Side-chain preferences of a nanobody against a PIN domain-containing protein

The target is a PIN domain-containing protein, and the sequence used here may represent one domain of it. Its binding site joins two stretches of helix and loop, one rich in lysine and aromatic residues, the other presenting a methionine and a phenylalanine among acidic and small polar side chains.

The target sequence is: MLLVLDASVVTKWFKKEKFTDAALKIREEFRKGEHELIVPDLVLYEISNAMRYDESFTPEMIKDSQDSLMDMEMEIVTPTREILKNSVDIAEEREITIYDASYMALAELIEATLITADGKLFEEIKDMSFVQFISEFNDK

The starting binder, a nanobody of 116 residues, is: EVQLVESGGGQVETGGSLRLSCQASGSIDDISFVAWFRQRPGKEREFVATIFFNIDFETYGSSVKGRFTISRDNAKSTVYLQMNSLKPEDTAVYYCYANSEDGNSWGQGTQVTVSS

This is the structural model for those sequences.
């Protein structure tokens, strides 16, 4: 399947927390070639920033985690005019940030499934047919 | 909660090797990663190495990269720090550290002394 992951999913590859097992299963299935993973380049900054505000991560850990993500075969995409403009429309309609909306705009454009582990975000976007919460994805 | 016990410290000549062990007990299934830190005389604690449990991935401080290797034995709940090509500036108290869902745990430290 073609998947877009947000930072709430990818961070669980580096820290044990709720839904870590589901996030690791997606990573394993990707490594087996069962999924294609496409992410906006924004995800790299969001993950880095999340680790920076977690006192348990040193700068060295963060930098090496960035290298690990860059060395994966995930497609990392830069924004297009279409993604940016659609992000504005989604953010206005859903009262969410442009940063969050960019994940939906990407997933919609490329006809991918967006997987999130952010419950608060999911409440705002769950009626979109291409969005799934992480626990529901792995049950099937 | 996680408890950590370090061992393997001691005195060694410049260019020598030591292997430190960090044995974890308690809520070990909750561990995200284990790291080694060291505190040199008169200095703050500094990062040495980390092994992540989720994705089996290691990181190293720039001063030890290429000389130190971190590894684990899941059956023994033990993390190792293999220290090769030791230098006098590696003299420090080495601390094991675990990050888990319930918080952070530190060992009591083990002394490594590298003589000229």
């Amino acid at each position: 399947m073609l998947l877009v992951l947000d930072a709430s999913v990818v961070t669980k590859w580096f820290k044990k927390e709720k839904f870590t097992d589901a996030a690791l299963k997606i990573r394993e299935e990707f490594r087996k070639g069962e999924h294609e993973l496409i992410v906006p380049d924004l995800v790299l900054y969001e993950i880095s920033n999340a680790m920076r505000y977690d006192e348990s991560f040193t700068p060295e850990m963060i930098k090496d985690s960035q290298d690990s993500l860059m060395d994966m075969e995930m497609e990392i995409v830069t924004p297009t005019r279409e993604i940016l403009k659609n992000s504005v429309d989604i953010a206005e309609e859903r009262e969410i940030t442009i940063y969050d909306a960019s994940y939906m705009a990407l997933a919609e454009l490329i006809e991918a499934t967006l997987i999130t582990a952010d419950g608060k975000l999911f409440e705002e976007i769950k009626d979109m047919s291409f969005v799934q919460f992480i626990s529901e994805f792995n049950d099937k | 909660e996680v408890q950590l016990v370090e061992s393997g410290g001691g005195q060694v000549e410049t260019g020598g090797s030591l292997r430190l062990s960090c044995q974890a007990s308690g809520s070990i299934d909750d561990i995200s990663f284990v790291a080694w830190f060291r505190q040199r005389p008169g200095k703050e604690r500094e990062f040495v190495a980390t092994i992540f449990f989720n994705i089996d991935f290691e990181t190293y401080g720039s001063s030890v990269k290429g000389r130190f290797t971190i590894s684990r034995d899941n059956a023994k709940s033990t993390v190792y720090l293999q220290m090769n090509s030791l230098k006098p500036e590696d003299t420090a108290v080495y601390y094991c550290y675990a990050n888990s869902e319930d918080g952070n745990s530190w060992g009591q430290g083990t002394q490594v002394t590298v003589s000229s």

Numbering is sequential along each chain and follows no antibody scheme. However reasonable they appear, all structures and binding effects described here are computed rather than measured.

The first design puts threonine in place of Asn54 in the binder's CDR2 loop and is more likely to bind, by the model. Asparagine hydrogen-bonds to the backbone of target Lys12 and Lys15 and touches Leu24. Threonine bonds instead to the backbone of Trp13 and lies against Lys15, Lys16 and Leu24, although binder Glu101 loses contact with target Glu17. A hydroxyl paired with a methyl group may suit this mix of exposed backbone and nonpolar side-chain surface. This design becomes the current lead.

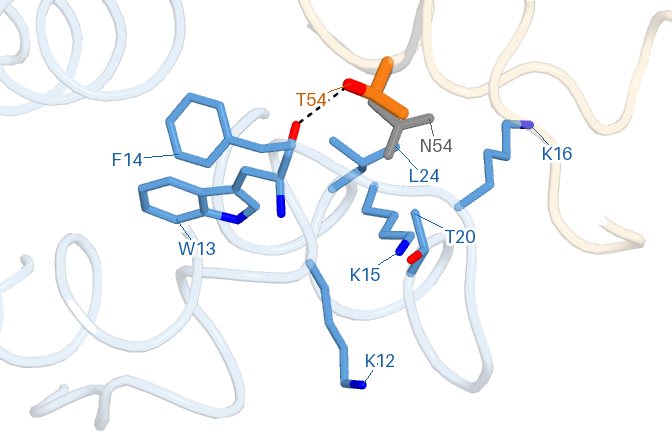
Threonine in place of Asn54 near target Trp13, Lys15, Lys16 and Leu24, with the old side chain gray, the new one orange and target residues blue. In every panel, a dashed line is a polar contact in that particular model; the description keeps to bonds found in a majority of the models.

Asparagine in place of the binder's Phe33, in CDR1, is computed to be strongly unfavorable. The phenyl ring rests against target Ser56, Phe57 and Met61, whereas the variant cannot be placed reliably. A small amide probably cannot cover this largely nonpolar patch.

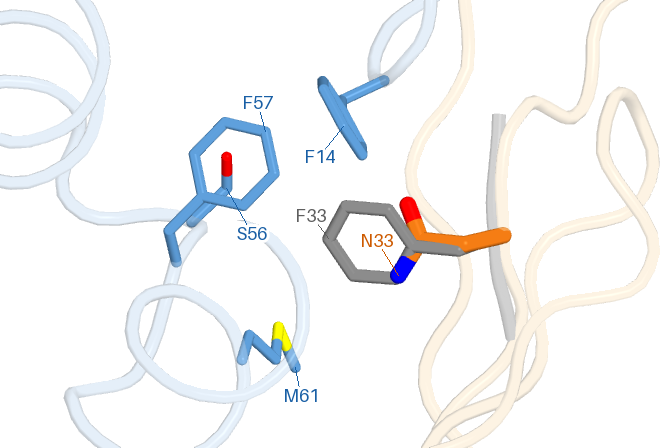
Asparagine in place of Phe33, overlaid on the earlier pose, near target Ser56, Phe57 and Met61.

With tryptophan in place of Phe52 in CDR2, the nanobody is less likely to bind, by the model. The larger ring keeps the contacts with target Phe14 and Phe57 and adds Met61. However, binder Thr54, Phe57 and Thr59 lose touch with target Lys15, Ser65 and Met61, respectively, while Glu101 regains target Glu17. The extra bulk seems to be accommodated at its neighbors' expense.

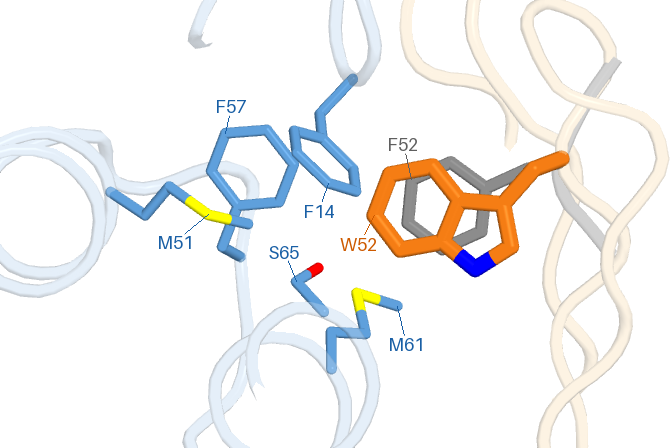
Tryptophan in place of Phe52 beside target Phe14, Phe57 and Met61.

A design combining aspartate in place of Ile55, threonine in place of Phe57 and tyrosine in place of Thr59, all in CDR2, is computed to be highly unfavorable. In the current lead, Ile55 meets target Trp13, Phe14 and Arg27, binder Phe57 meets Asp64 and Ser65, and Thr59 meets Met61 and Asp64. No dependable complex emerges for the variant. Lost hydrophobic surface is a plausible cause, but no single substitution can be blamed.

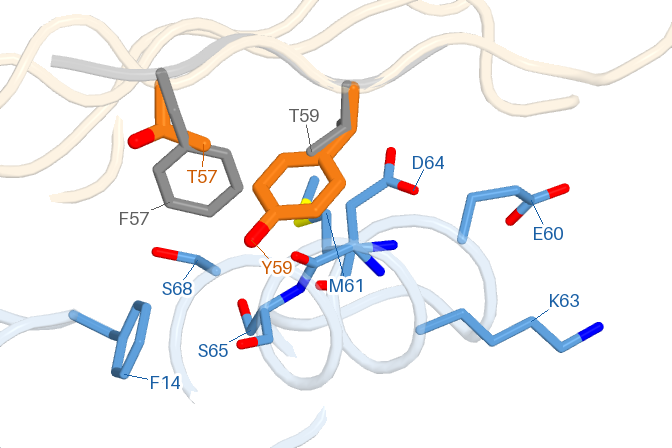
Tyrosine in place of Thr59 and threonine in place of binder Phe57, overlaid on the earlier pose, near target Met61, Asp64 and Ser65.

Valine in place of Thr50 in CDR2 makes the nanobody far less likely to bind, by the model. Threonine contacts target Met61, and with valine the binding arrangement becomes uncertain. Because the two are nearly the same size, the hydroxyl may matter, although it shows no hydrogen bond to the target.

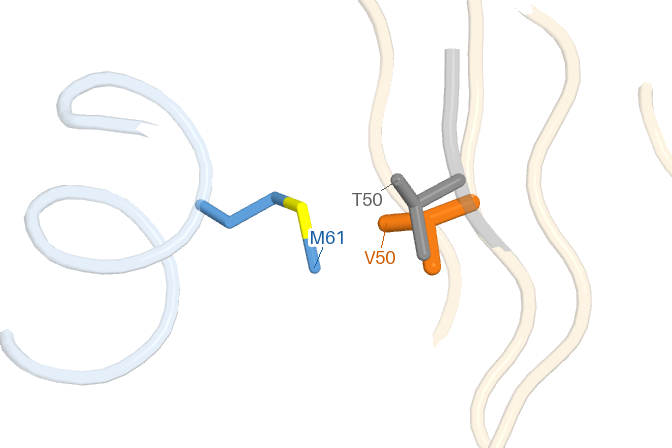
Valine in place of Thr50 next to target Met61.

Isoleucine in place of the same Thr50 is also computed to be strongly unfavorable. A larger hydrocarbon might seem a good partner for target Met61, yet the variant has no reliable fit. Both replacements retain threonine's branching and lack its hydroxyl, again suggesting a role for that group.

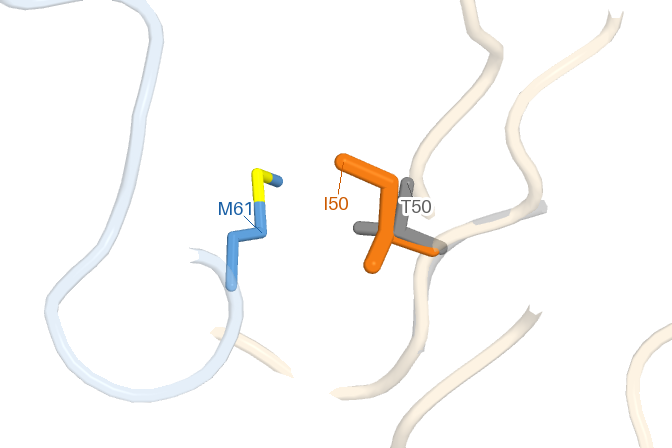
Isoleucine in place of Thr50, overlaid on the earlier pose, next to target Met61.

The design with leucine in place of binder Phe33 is less likely to bind, by the model. Its position against target Ser56, Phe57 and Met61 is unresolved. The penalty is milder than with asparagine, perhaps because leucine preserves the ring's nonpolar character, though not its flat face.

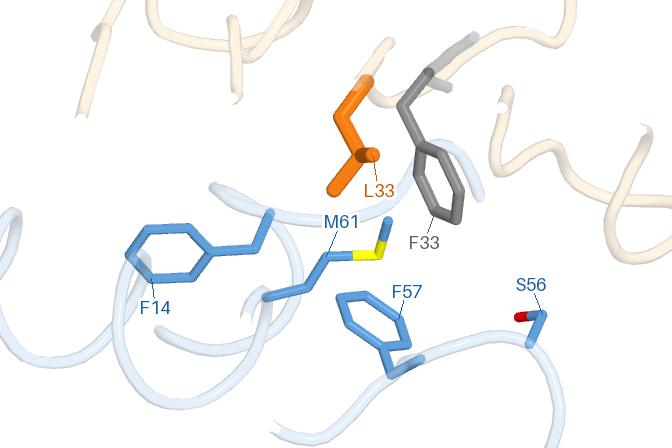
Leucine in place of Phe33 near target Ser56, Phe57 and Met61.

Tyrosine in place of binder Phe33 is computed to be very unfavorable. The ring that meets target Ser56, Phe57 and Met61 remains, but no trustworthy complex results. The added hydroxyl may crowd the patch or be costly to bury.

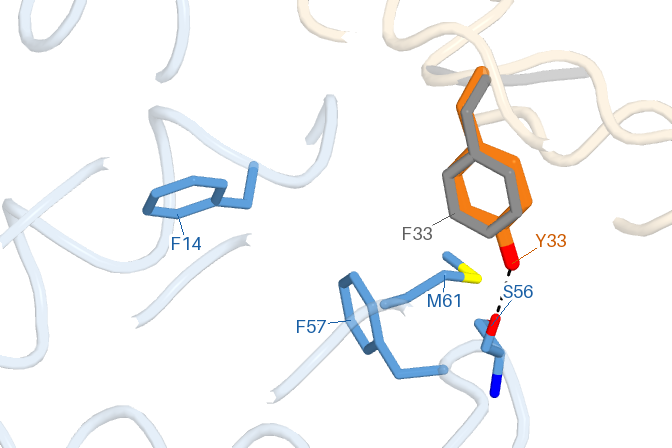
Tyrosine in place of Phe33 among target Phe14, Ser56, Phe57 and Met61.

By the model, phenylalanine in place of binder Thr54 leaves the nanobody less likely to bind. The substitution removes the hydroxyl available to the backbone of target Trp13, and its new contacts are uncertain. A rigid ring may fit poorly between target Lys16 and Leu24.

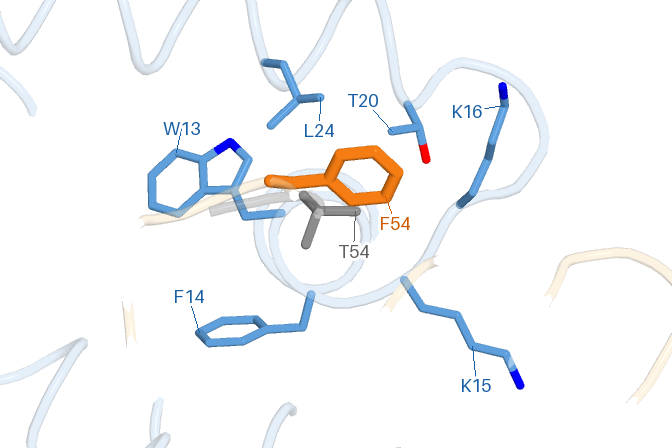
Phenylalanine in place of Thr54 near target Trp13, Lys16 and Leu24.

In CDR1, glutamate in place of Ser32 is computed to be strongly unfavorable. Serine sits against target Lys15 and Lys16 and hydrogen-bonds to the latter's backbone, while the variant has no well-defined placement. Although the lysines offer a complementary charge, this close approach to the backbone probably needs a short side chain.

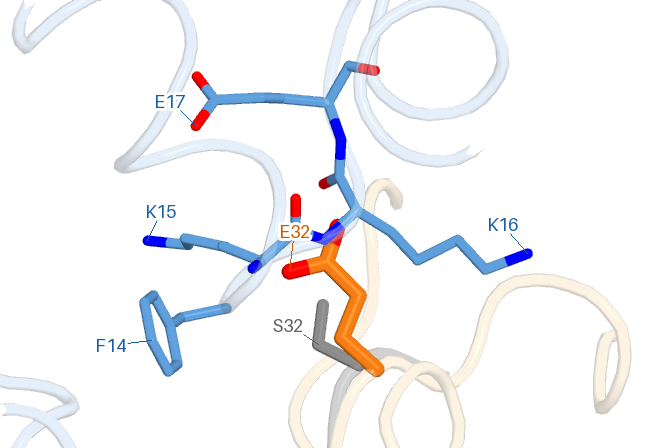
Glutamate in place of Ser32, overlaid on the earlier pose, near target Lys15, Lys16 and Glu17.

Tryptophan in place of the same Ser32 gives a design much less likely to bind, by the model. An indole could in principle lie along target Lys15 or Lys16, but no credible arrangement is found, which is consistent with limited room.

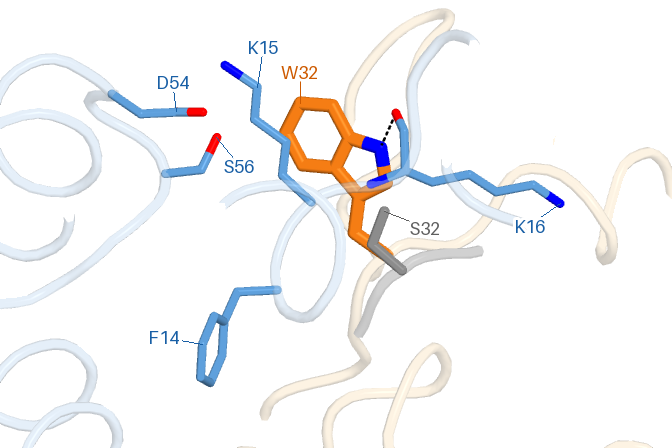
Tryptophan in place of Ser32 near target Lys15, Lys16 and Ser56.

Tyrosine in place of Phe53 in CDR2 is computed to be roughly neutral. Neither ring makes lasting contact with the target, which probably explains the indifference. Binder Glu101 gains a contact with target Lys16, but the substitution is not retained.

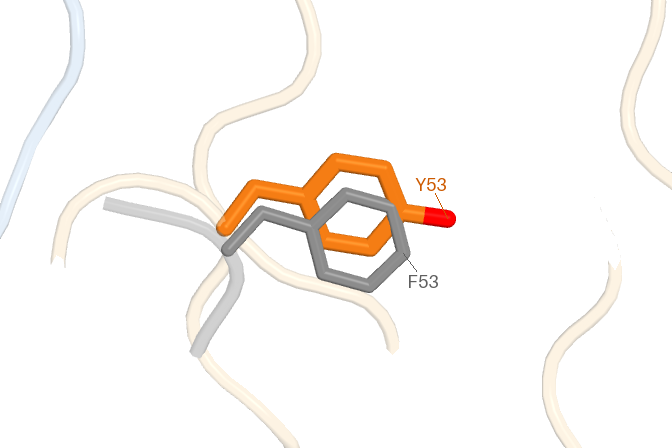
Tyrosine in place of Phe53, with no target residue close enough to draw.

With leucine in place of the binder's Phe57, the design is far more likely to bind, by the model. Leucine keeps the contacts with target Asp64 and Ser65 and also reaches Ser68. Nearby, binder Thr59 gains a hydrogen bond to Asp64 and a contact with Glu60, while farther away Glu101 recovers target Glu17 and Thr54 loses target Lys15. The smaller side chain may let CDR2 settle more closely against this helix. The design, carrying Thr54 and Leu57, becomes the current lead.

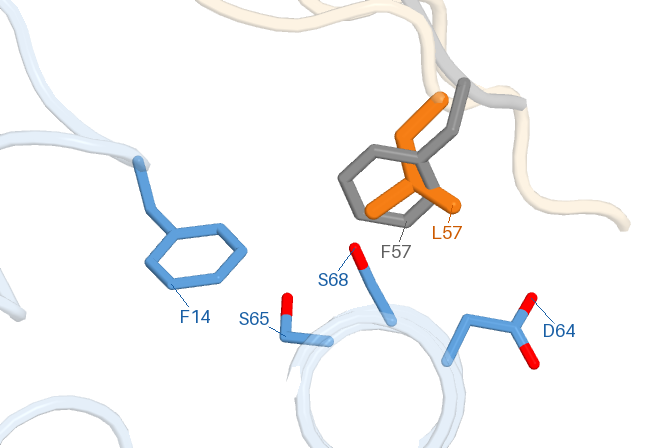
Leucine in place of binder Phe57 beside target Asp64, Ser65 and Ser68.

Leucine in place of binder Thr54 is computed to be highly unfavorable. Threonine here bonds to the backbone of target Trp13 and touches Leu24, whereas leucine contacts Trp13, Lys15, Lys16 and Leu24 without that bond. Binder Ser32, Phe52 and Thr59 also lose packing against target Lys16, Phe14 and Glu60, respectively. The broader local contact apparently fails to repay these losses.

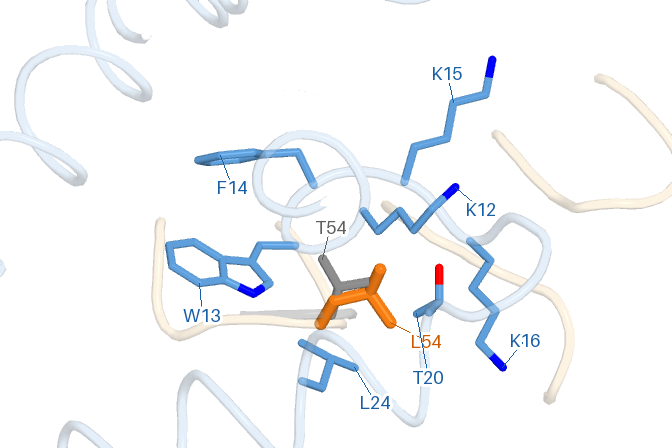
Leucine in place of Thr54 near target Trp13, Lys15, Lys16 and Leu24.

Another design combines leucine in place of Asp30 in CDR1 with leucine in place of Thr54 and valine in place of Glu58 in CDR2, and is computed to be favorable. Leu54 again gives up the backbone bond but now reaches target Thr20 as well as Trp13, Lys15, Lys16 and Leu24. Binder Ser32 still loses its packing against Lys16, yet Phe52 and Thr59 keep their partners. Before and after, binder positions 30 and 58 only graze target Lys16 and Asp64, respectively. Since Leu54 alone is predicted to be harmful, one or both accompanying substitutions must matter, perhaps by removing negative charge or shifting the loops, though their own contacts do not explain how. All three pass into the current lead.

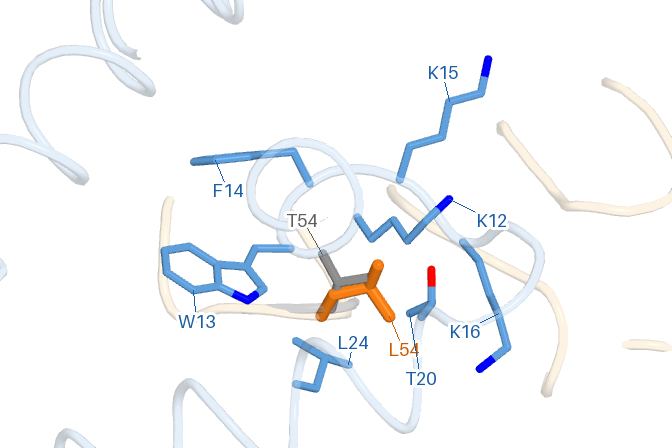
Leucine in place of Thr54 in the combined design, near target Trp13, Lys16, Thr20 and Leu24.

On this background, tyrosine in place of binder Phe33 again makes the nanobody far less likely to bind, by the model. It keeps the contacts with target Ser56, Phe57 and Met61 and adds hydrogen bonds to the side chain and backbone of Ser56. These contacts do not explain the result, although the new bonds may not offset the cost of stripping water from the hydroxyl.

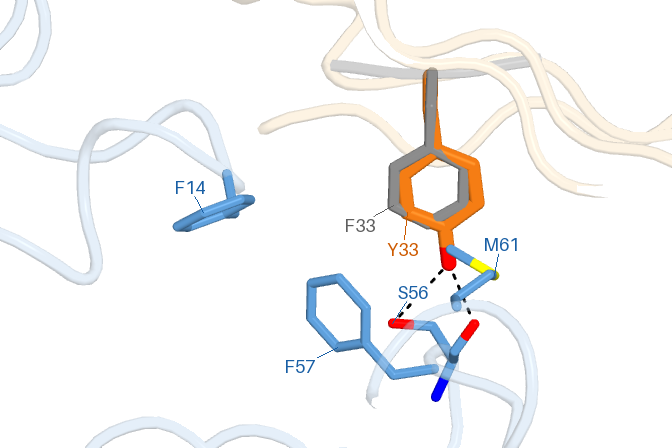
Tyrosine in place of Phe33 beside target Ser56, Phe57 and Met61.

Leucine in place of binder Ser32 is computed to be very unfavorable. Serine still touches target Lys15 and bonds to the backbone of Lys16, whereas the variant cannot be positioned with confidence. Acidic, aromatic and aliphatic replacements thus fare alike, pointing to serine's small size or its hydrogen bond.

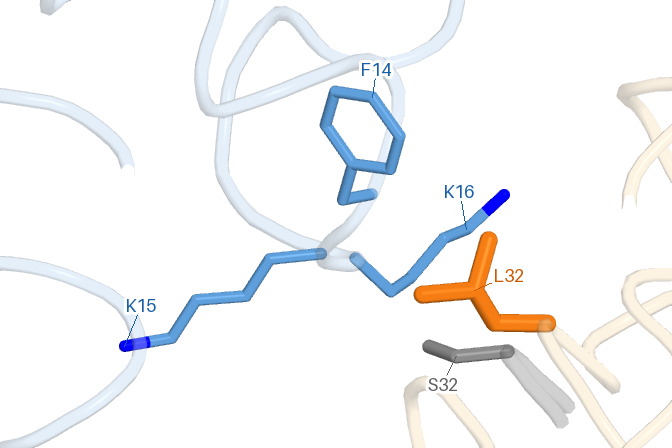
Leucine in place of Ser32 near target Phe14, Lys15 and Lys16.

A binder with aspartate in place of Leu30, asparagine in place of Leu54 and glycine in place of Ile55 is much less likely to bind, by the model. In the current lead, Leu54 and Ile55 together cover target Trp13 through Lys16, Thr20, Leu24 and Arg27, while Leu30 is peripheral. The variant yields no reliable complex. Lost nonpolar surface and a more flexible loop may both contribute, but the substitutions cannot be separated.

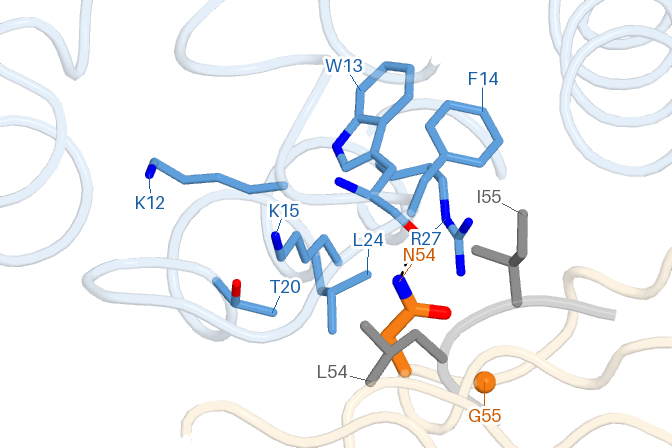
Asparagine in place of Leu54 and glycine in place of Ile55 near target Trp13, Phe14, Leu24 and Arg27.

The best design overall therefore carries leucine in place of Asp30, Asn54 and Phe57, and valine in place of Glu58. Its interface is predicted with confidence, and by the model it is far more likely to bind than the starting nanobody.

Its sequence is: EVQLVESGGGQVETGGSLRLSCQASGSIDLISFVAWFRQRPGKEREFVATIFFLIDLVTYGSSVKGRFTISRDNAKSTVYLQMNSLKPEDTAVYYCYANSEDGNSWGQGTQVTVSS

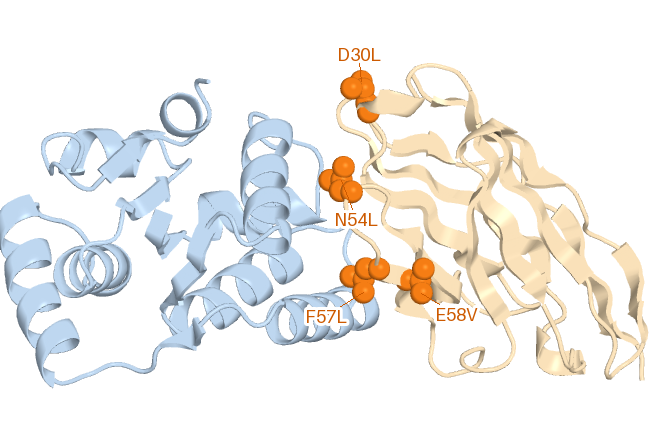
The whole final complex, with the target pale blue, the binder pale orange and the side chains that differ from the start as orange spheres.

The predictions favor a binder that surrounds target Phe14, Phe57 and Met61 with closely fitted side chains. Phenylalanine is preferred at binder positions 33 and 52, and threonine at 50. Framework Phe37 and Phe47 meet target Thr58, and Asn99 in CDR3 bonds to target Ser56, although these binder positions are untested. Along the target helix bearing Asp64, leucine is favored over phenylalanine at binder position 57, with Thr59 supplying a hydrogen bond.

On the lysine-rich side, the predictions favor a small serine at binder position 32, with Ile55 lying against target Trp13 and Phe14. Binder position 54 depends on context, taking threonine, or leucine when Leu30 and Val58 accompany it. The changes to avoid, by the model, are larger residues at 32, extra ring bulk at 52, phenylalanine at 54, valine or isoleucine at 50, and even conservative replacements of Phe33, including one that adds hydrogen bonds.